# Designing a minibinder for a DUF4265 domain-containing protein

The target is a DUF4265 domain-containing protein from Bacteroidota.

Target sequence: MSESKIMLAYRNDEGSVNIESVWATKEGEFYRINNIPFFTSNIALNDLIKAKENNGALYYDDLVEASGHSTVQIVFLQKDALKGVTEQLEKFGCGWEGSHLKYLISVDIPANVDYAPIKSYLVNAEEQEVLSYKEACLEHKY

Starting binder sequence: MLEKLLAEVFEALGDEPIEPIYRSGNTSKEYLTREEFYELMDEPDEKQDRIAKLIALLFKLYKREEKQQ

Here is the predicted structure of the unmutated complex.
Amino acid sequence: MSESKIMLAYRNDEGSVNIESVWATKEGEFYRINNIPFFTSNIALNDLIKAKENNGALYYDDLVEASGHSTVQIVFLQKDALKGVTEQLEKFGCGWEGSHLKYLISVDIPANVDYAPIKSYLVNAEEQEVLSYKEACLEHKY
Amino acid sequence: MLEKLLAEVFEALGDEPIEPIYRSGNTSKEYLTREEFYELMDEPDEKQDRIAKLIALLFKLYKREEKQQ
């Protein structure tokens, strides 16, 4: 397997900070994203992207082709809700990933999954202060 | 403001980039099992509770900034 680690970084006037990394599969001169970002916006699973090497690391450069997947990032305010919410997201057809940041997950919404009922579910959960969510990348078509 | 809050979250994590440890539907040995991940999440951690609240604030501010274009 020829997976490459792509760094997702924040840049400001003082330099850059590497926030997270995702694995990607090289496809010719480009890379297919194979993880769901936890913080970074405008990236979805299976996007085809261009990366640039800098100081021995590969950095996200530009989007080549959107996959049609969407990315939602969720932080749980009620820790006992994590299991129930992740199970419900799987029933909708979503995938998700977790990290050592215990209450933060990233969610993949495949292109063929209807986002509307998922959005309604998340809005309701946020109104009840169960979680907060971020629509990091909305590639779904209506 | 998002830059300051993001920096505060990153300082709490240390200097290492965030990487996934669990992926739904995955059976690879490189990821935790679902049971292992849920057990890790159930352990009390006051530092992680504070980090979660900071991230929630970050998400709230993100949504406000997008509406103020």

Every structure and every effect on binding described here comes from computational prediction, and none is a measurement.

## Trial 1: I21V, E30K, L57E

What do you predict I21V, E30K and L57E do to target engagement?

Probably nothing, so the starting design remains the current lead. In the binder's strand, V21 keeps isoleucine's backbone hydrogen bonding with target G98 and its contact with S99 and H100. Reversing the charge at loop position 30 creates a salt bridge to target E3, without overall gain. Position 57, in helix 3, has no lasting target contact either way.

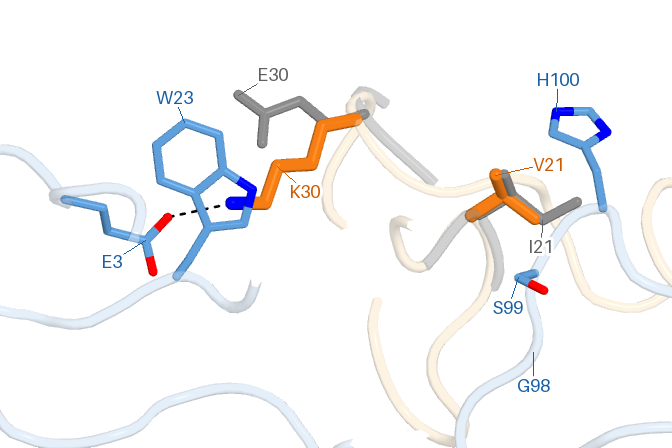
I21V and E30K near target E3, W23 and G98–H100, with old side chains gray, new ones orange and target residues blue. Each close-up shows one of several predicted models, with close polar atoms joined by dashes; the text follows the consensus of the predictions, so the two can differ.

## Trial 2: E3K, E43R

Claim: the E3K, E43R variant is predicted to bind better than the current lead. Agree or disagree?

Disagree; it comes out about equal and is not kept. K3 in helix 1 still leans against target Y10, and loop residue R43 still hydrogen-bonds to target K102 through its backbone. Neither contact needs a negative charge, which may explain the tolerance.

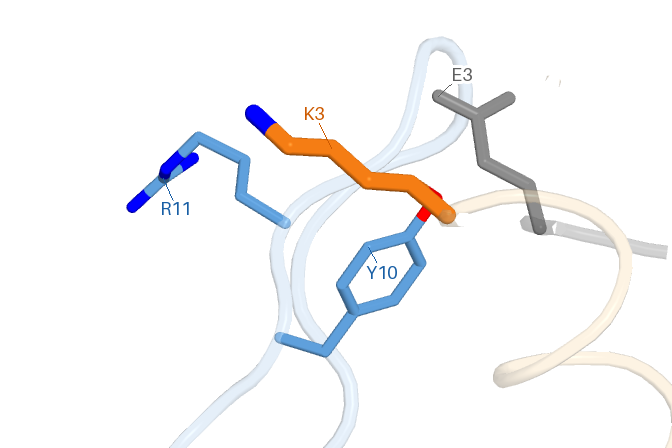
E3K beside target Y10 and R11.

## Trial 3: I18A, I55G

Do I18A and I55G affect how the binder holds the target?

They seem to: predicted binding weakens, and both are dropped. Loop residue I18 pairs its backbone with target I19 and S21 and touches E20, F38, F39 and L101; alanine retains only the last two. In helix 3, I55 meets target F39, V75 and L104, whereas glycine merely grazes V75. Lost hydrophobic burial and backbone pairing are likely causes, though the mutations' shares cannot be separated.

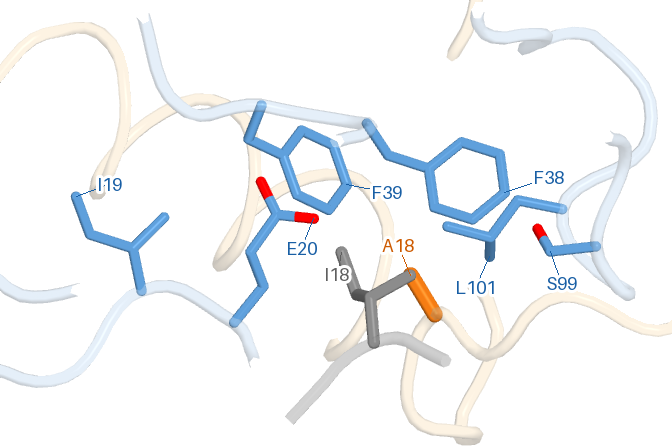
I18A among target I19, E20, F38, F39 and L101.

## Trial 4: F10L, E19N, Q48V

With F10L, E19N and Q48V, does the binder become less sticky toward the target?

No, it is predicted to be equally sticky, and the current lead stands. In helix 1, L10 keeps target I19 but exchanges V17 and N18 for Y10. Loop residue N19 trades a salt bridge with target K5 for hydrogen bonds to H100. In helix 3, V48 stays against target L101 and K102 but cannot hydrogen-bond to the K102 backbone as glutamine does. Gains and losses may cancel.

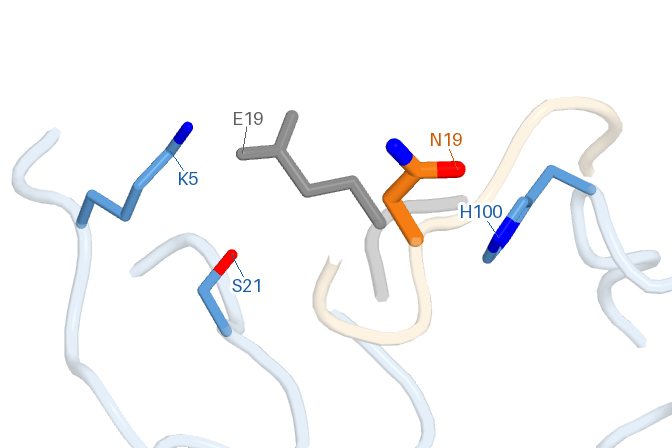
E19N with target K5, S21 and H100.

## Trial 5: F10W, D45S

How does the F10W, D45S variant compare with the current lead in affinity?

Its predicted affinity matches closely, so it is set aside. The larger W10 still covers target V17 and I19, losing N18, while the smaller loop residue S45 largely withdraws from target K102. Position 10 appears to accept hydrophobic side chains of several sizes.

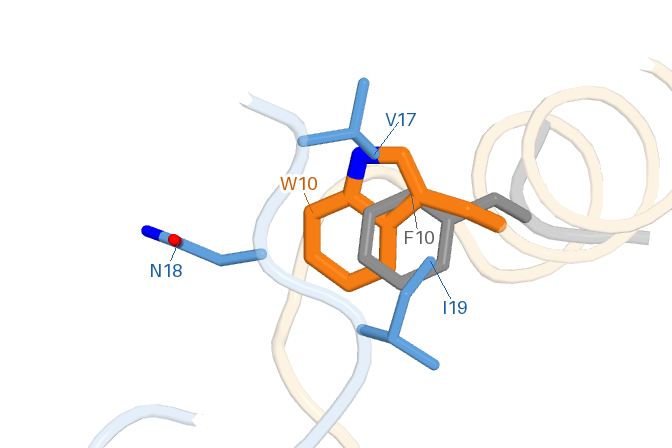
F10W beside target V17, N18 and I19.

## Trial 6: P20G, I21V, I51L

What should P20G, I21V and I51L do to target engagement?

Probably little, and none is retained. Loop residue P20 rests against target N35 and F38, whereas glycine only brushes F38, G98 and S99. V21 preserves the strand contacts, and position 51 in helix 3 remains at the fringe of target L101. A new hydrogen bond from binder E19 to target W23 may help offset the lost packing.

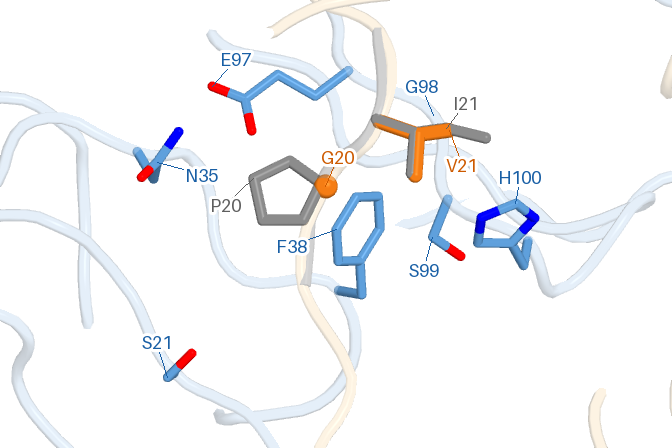
P20G and I21V near target N35, F38 and G98–H100.

## Trial 7: P17I, I18V, M41Q

Claim: the P17I, I18V, M41Q variant is a better binder than the current lead. Agree or disagree?

Agree; it is predicted to bind better and becomes the current lead. Loop residue I17 keeps proline's contacts with target M7 and E20 and adds N18 and I19. V18, still branched and hydrophobic, preserves isoleucine's contacts. In helix 2, Q41 stays against target L82 and exchanges methionine's contact with K102 for a hydrogen bond to the Y103 backbone. Either the broader packing or the new bond could be responsible.

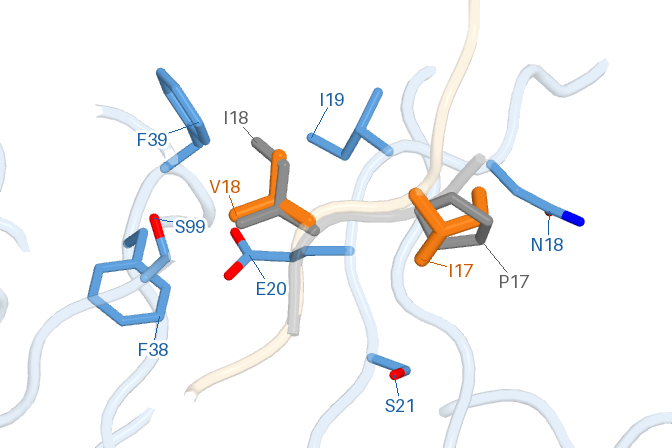
P17I and I18V along target N18–S21, F38 and F39.

## Trial 8: A52I

Does A52I affect how the binder holds the target?

It seems to: predicted binding improves, and the mutation is carried forward. In helix 3, alanine touches only target Y103, while isoleucine also reaches V75, plausibly filling spare hydrophobic space. Binder Q41 and D42 also gain contacts with Y103. As the only mutation here, A52I earns the credit.

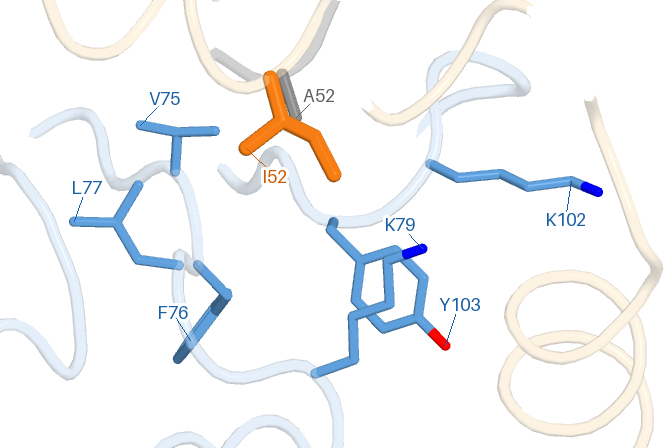
A52I near target V75, L77 and Y103.

## Trial 9: V9I, E30K

With V9I and E30K, does the binder become less sticky toward the target?

No, it is predicted to be stickier, and both join the current lead. In helix 1, I9 offers target F39 a little more hydrocarbon than valine does. K30 again forms a salt bridge with target E3, where glutamate has no stable partner. That bridge brought no net gain in trial 1, which hints at a role for I9, but neither mutation is tested alone.

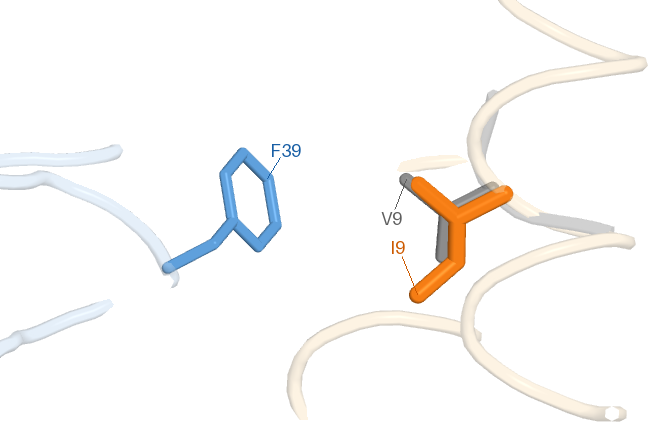
V9I beside target F39.

## Trial 10: L40S, D49E

How does the L40S, D49E variant compare with the current lead in affinity?

The two are modelled as closely matched, so the lead is unchanged. In helix 2, S40 loses the backbone hydrogen bond that L40 makes to target K102, although binder D42 gains a salt bridge to that lysine. In helix 3, E49 keeps aspartate's salt bridge with target K79, suggesting that either acid serves.

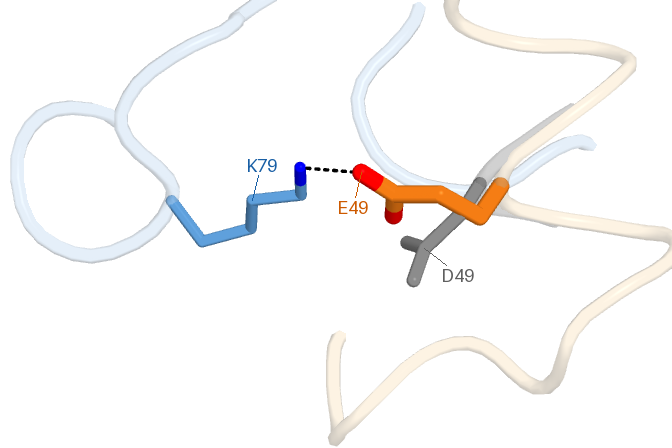
D49E beside target K79.

## Trial 11: I21V, S24P

What do you predict I21V and S24P do to target engagement?

Probably they weaken it greatly, and the variant is discarded. V21 keeps its usual contacts. S24, just past the binder's strand, hydrogen-bonds to the backbone of target W96; proline still touches W96 but loses the hydrogen bonds. Lacking both a backbone NH and a hydroxyl, proline is the likelier cause.

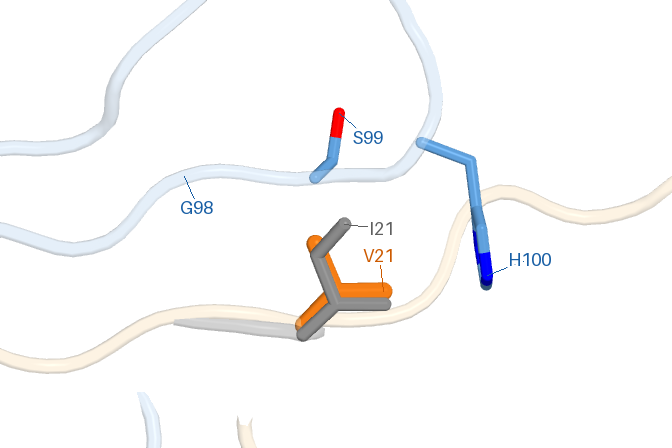
I21V beside target G98, S99 and H100.

## Trial 12: S24P

Claim: the S24P variant is a better binder than the current lead. Agree or disagree?

Disagree; it is predicted to bind far worse, so S24 stays. The hydrogen bonds to target W96 disappear again while the packing remains. This mutation alone is enough for a large loss, probably because it breaks the end of the backbone pairing between binder and target.

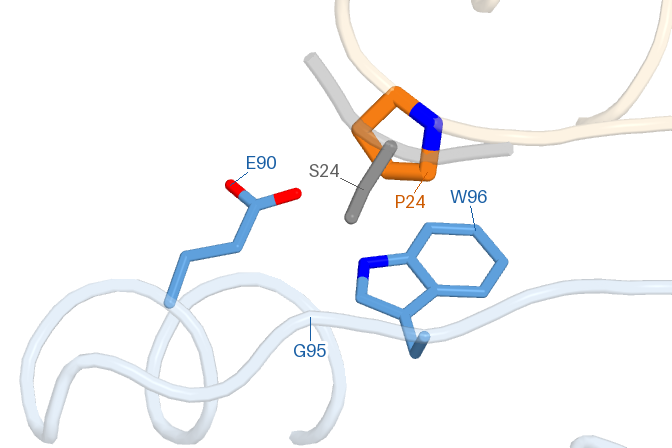
S24P near target E90, G95 and W96.

## Trial 13: L2I, I21V, S24P

Do L2I, I21V and S24P affect how the binder holds the target?

They seem to: predicted binding weakens sharply, and the current lead stands. Position 2 in helix 1 has no persistent target contact before or after, and V21 behaves like isoleucine. Neither replaces the hydrogen bonds to target W96 that P24 gives up.

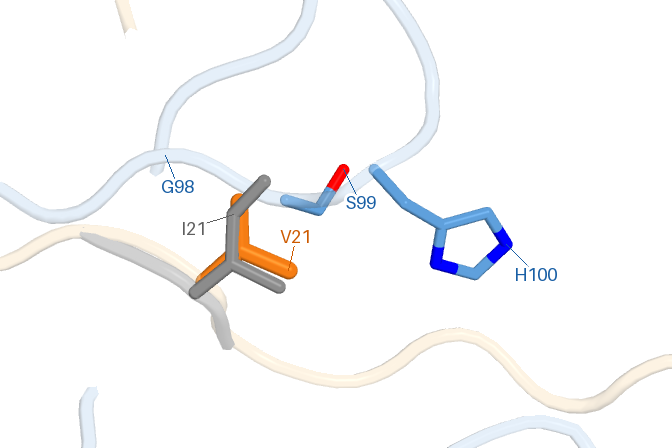
I21V with target G98, S99 and H100.

## Trial 14: S24P, R34K

With S24P and R34K, does the binder become less sticky toward the target?

Yes, it is predicted to be less sticky, and both are dropped. P24 now only skims target W96 and E97. In helix 2, K34 keeps arginine's salt bridge with target E90 and adds contact with W96. That might explain why the loss is milder than with S24P alone.

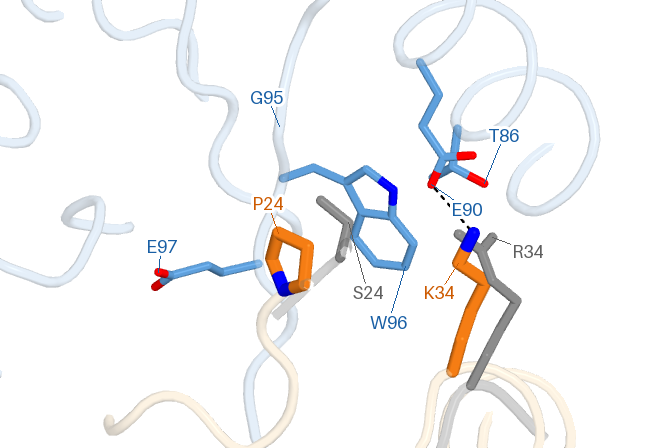
S24P and R34K near target E90, W96 and E97.

## Trial 15: S24P, P44V, Y62I

How does the S24P, P44V, Y62I variant compare with the current lead in affinity?

Its computed affinity falls short, and it is not kept. P24 again lacks the hydrogen bonds to target W96, and binder R23 and R34 lose their links to target N34 and E90, respectively. Loop position 44 still just grazes target K102, while I62 in helix 3 keeps tyrosine's contact with target K134. The contacts do not explain why this loss is smaller than with S24P alone.

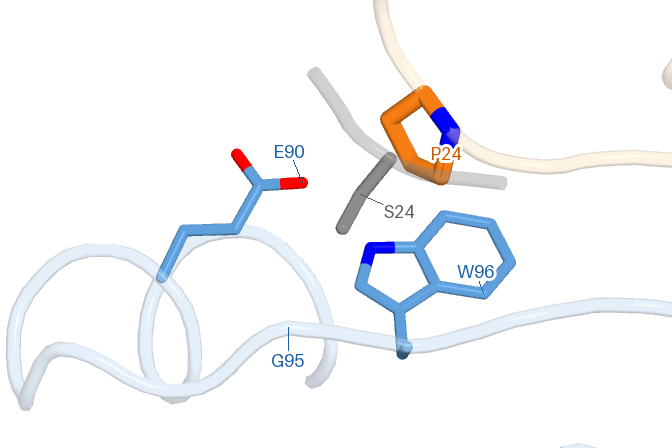
S24P with target E90, G95 and W96.

## Trial 16: P44V, D49E

What should P44V and D49E do to target engagement?

Probably nothing, so the current lead stays. V44 settles against target K79 and Y103, where proline only brushes K102, and E49 preserves the salt bridge to K79. The added contact may be too peripheral to matter.

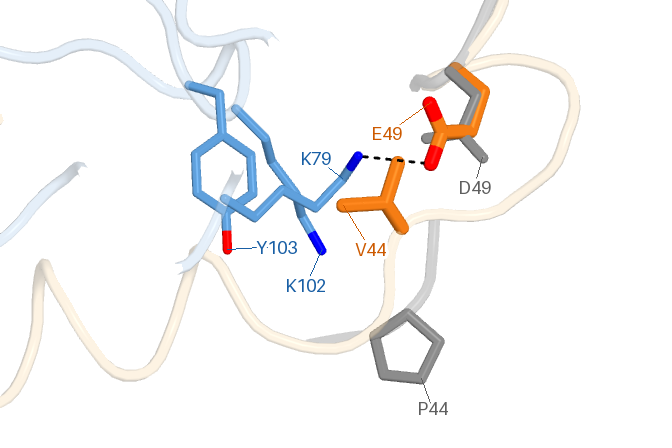
P44V and D49E near target K79, K102 and Y103.

## Trial 17: E19D

Claim: the E19D variant is a better binder than the current lead. Agree or disagree?

Disagree; it is predicted to bind worse, so E19 stays. Both acids form a salt bridge with target K5 and a hydrogen bond with target S21, so the contacts leave the loss unexplained. The shorter side chain might reach these partners less comfortably.

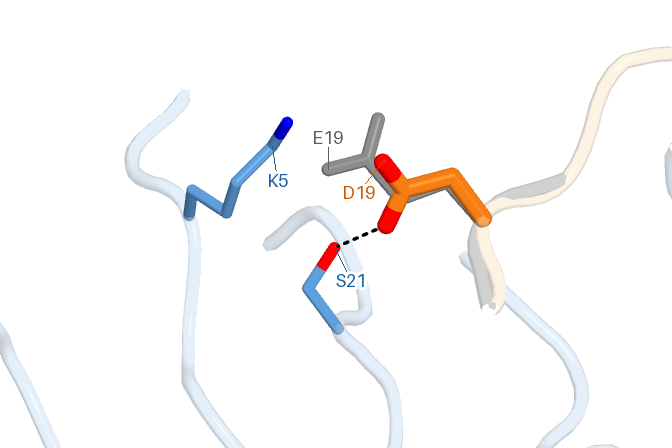
E19D beside target K5 and S21.

## Trial 18: I21V, P44V

Do I21V and P44V affect how the binder holds the target?

They don't appear to in the prediction, and neither is adopted. V21 retains its contacts with target G98, S99 and H100, suggesting that isoleucine's extra carbon is dispensable. V44 again reaches target K79 and Y103 without net benefit.

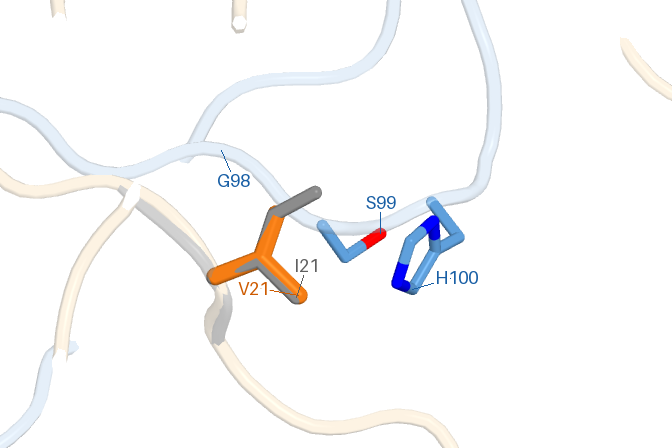
I21V next to target G98, S99 and H100.

## Trial 19: L6M, K30L, E66K

With L6M, K30L and E66K, does the binder become less sticky toward the target?

No, it is predicted to be equally sticky, and the current lead stands. In helix 1, flexible M6 adds target I19 and F39 to leucine's contact with Y10. L30 gives up the salt bridge to target E3, and K66 in helix 3 loses a faint contact with target E135. Either the bridge matters little or the added packing compensates.

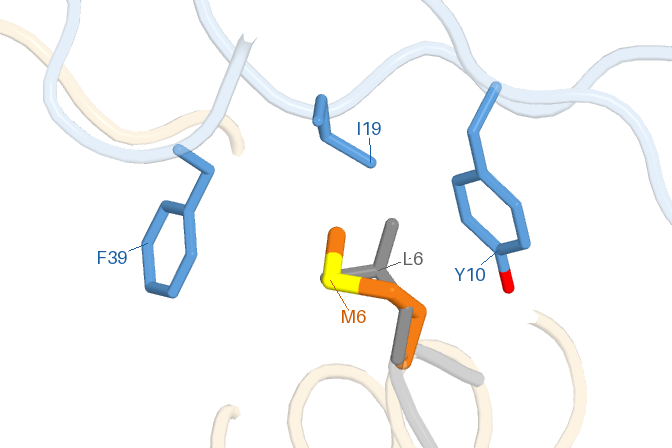
L6M among target Y10, I19 and F39.

## The final design

The best design is the lead from trial 9, carrying V9I, P17I, I18V, E30K, M41Q and A52I. It is predicted to bind far better than the starting design, with a confidently modelled interface.

Final binder sequence: MLEKLLAEIFEALGDEIVEPIYRSGNTSKKYLTREEFYELQDEPDEKQDRIIKLIALLFKLYKREEKQQ

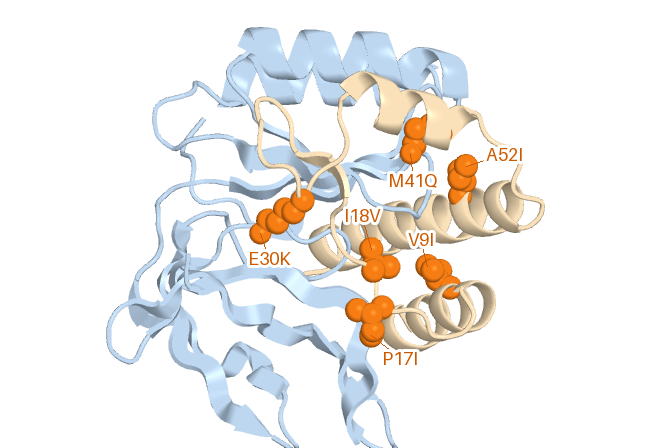
The final complex, with the target pale blue, the binder pale orange and side chains that differ from the start as orange spheres.

## What this target wants from a binder

The predictions favor backbone pairing: binder V18 with target I19 and S21, binder I21 and Y22 with target G98, and binder S24 with target W96. Position 21 accepts valine, but proline at 24 should be avoided.

They also favor well-filled hydrophobic contacts, with branched side chains at binder positions 9, 17, 18, 52 and 55 against target I19, F39, V75, Y103 and L104. I52 is the one gain shown in isolation, and shrinking 18 and 55 together is unfavorable. Binder F37 against target W96, Y38 against L82 and K83, and F59 against Q73–V75 and S132–K134 supply aromatic packing, though none is varied.

Among polar contacts, the predictions prefer glutamate to aspartate at binder position 19, facing target K5. The best design also pairs binder Q41 with the target Y103 backbone, R23 with E97, R34 with E90, K63 with E126, and position 49, where either acid appears to serve, with K79. Extra contacts at the margins, such as those of binder V44, bring no clear predicted gain.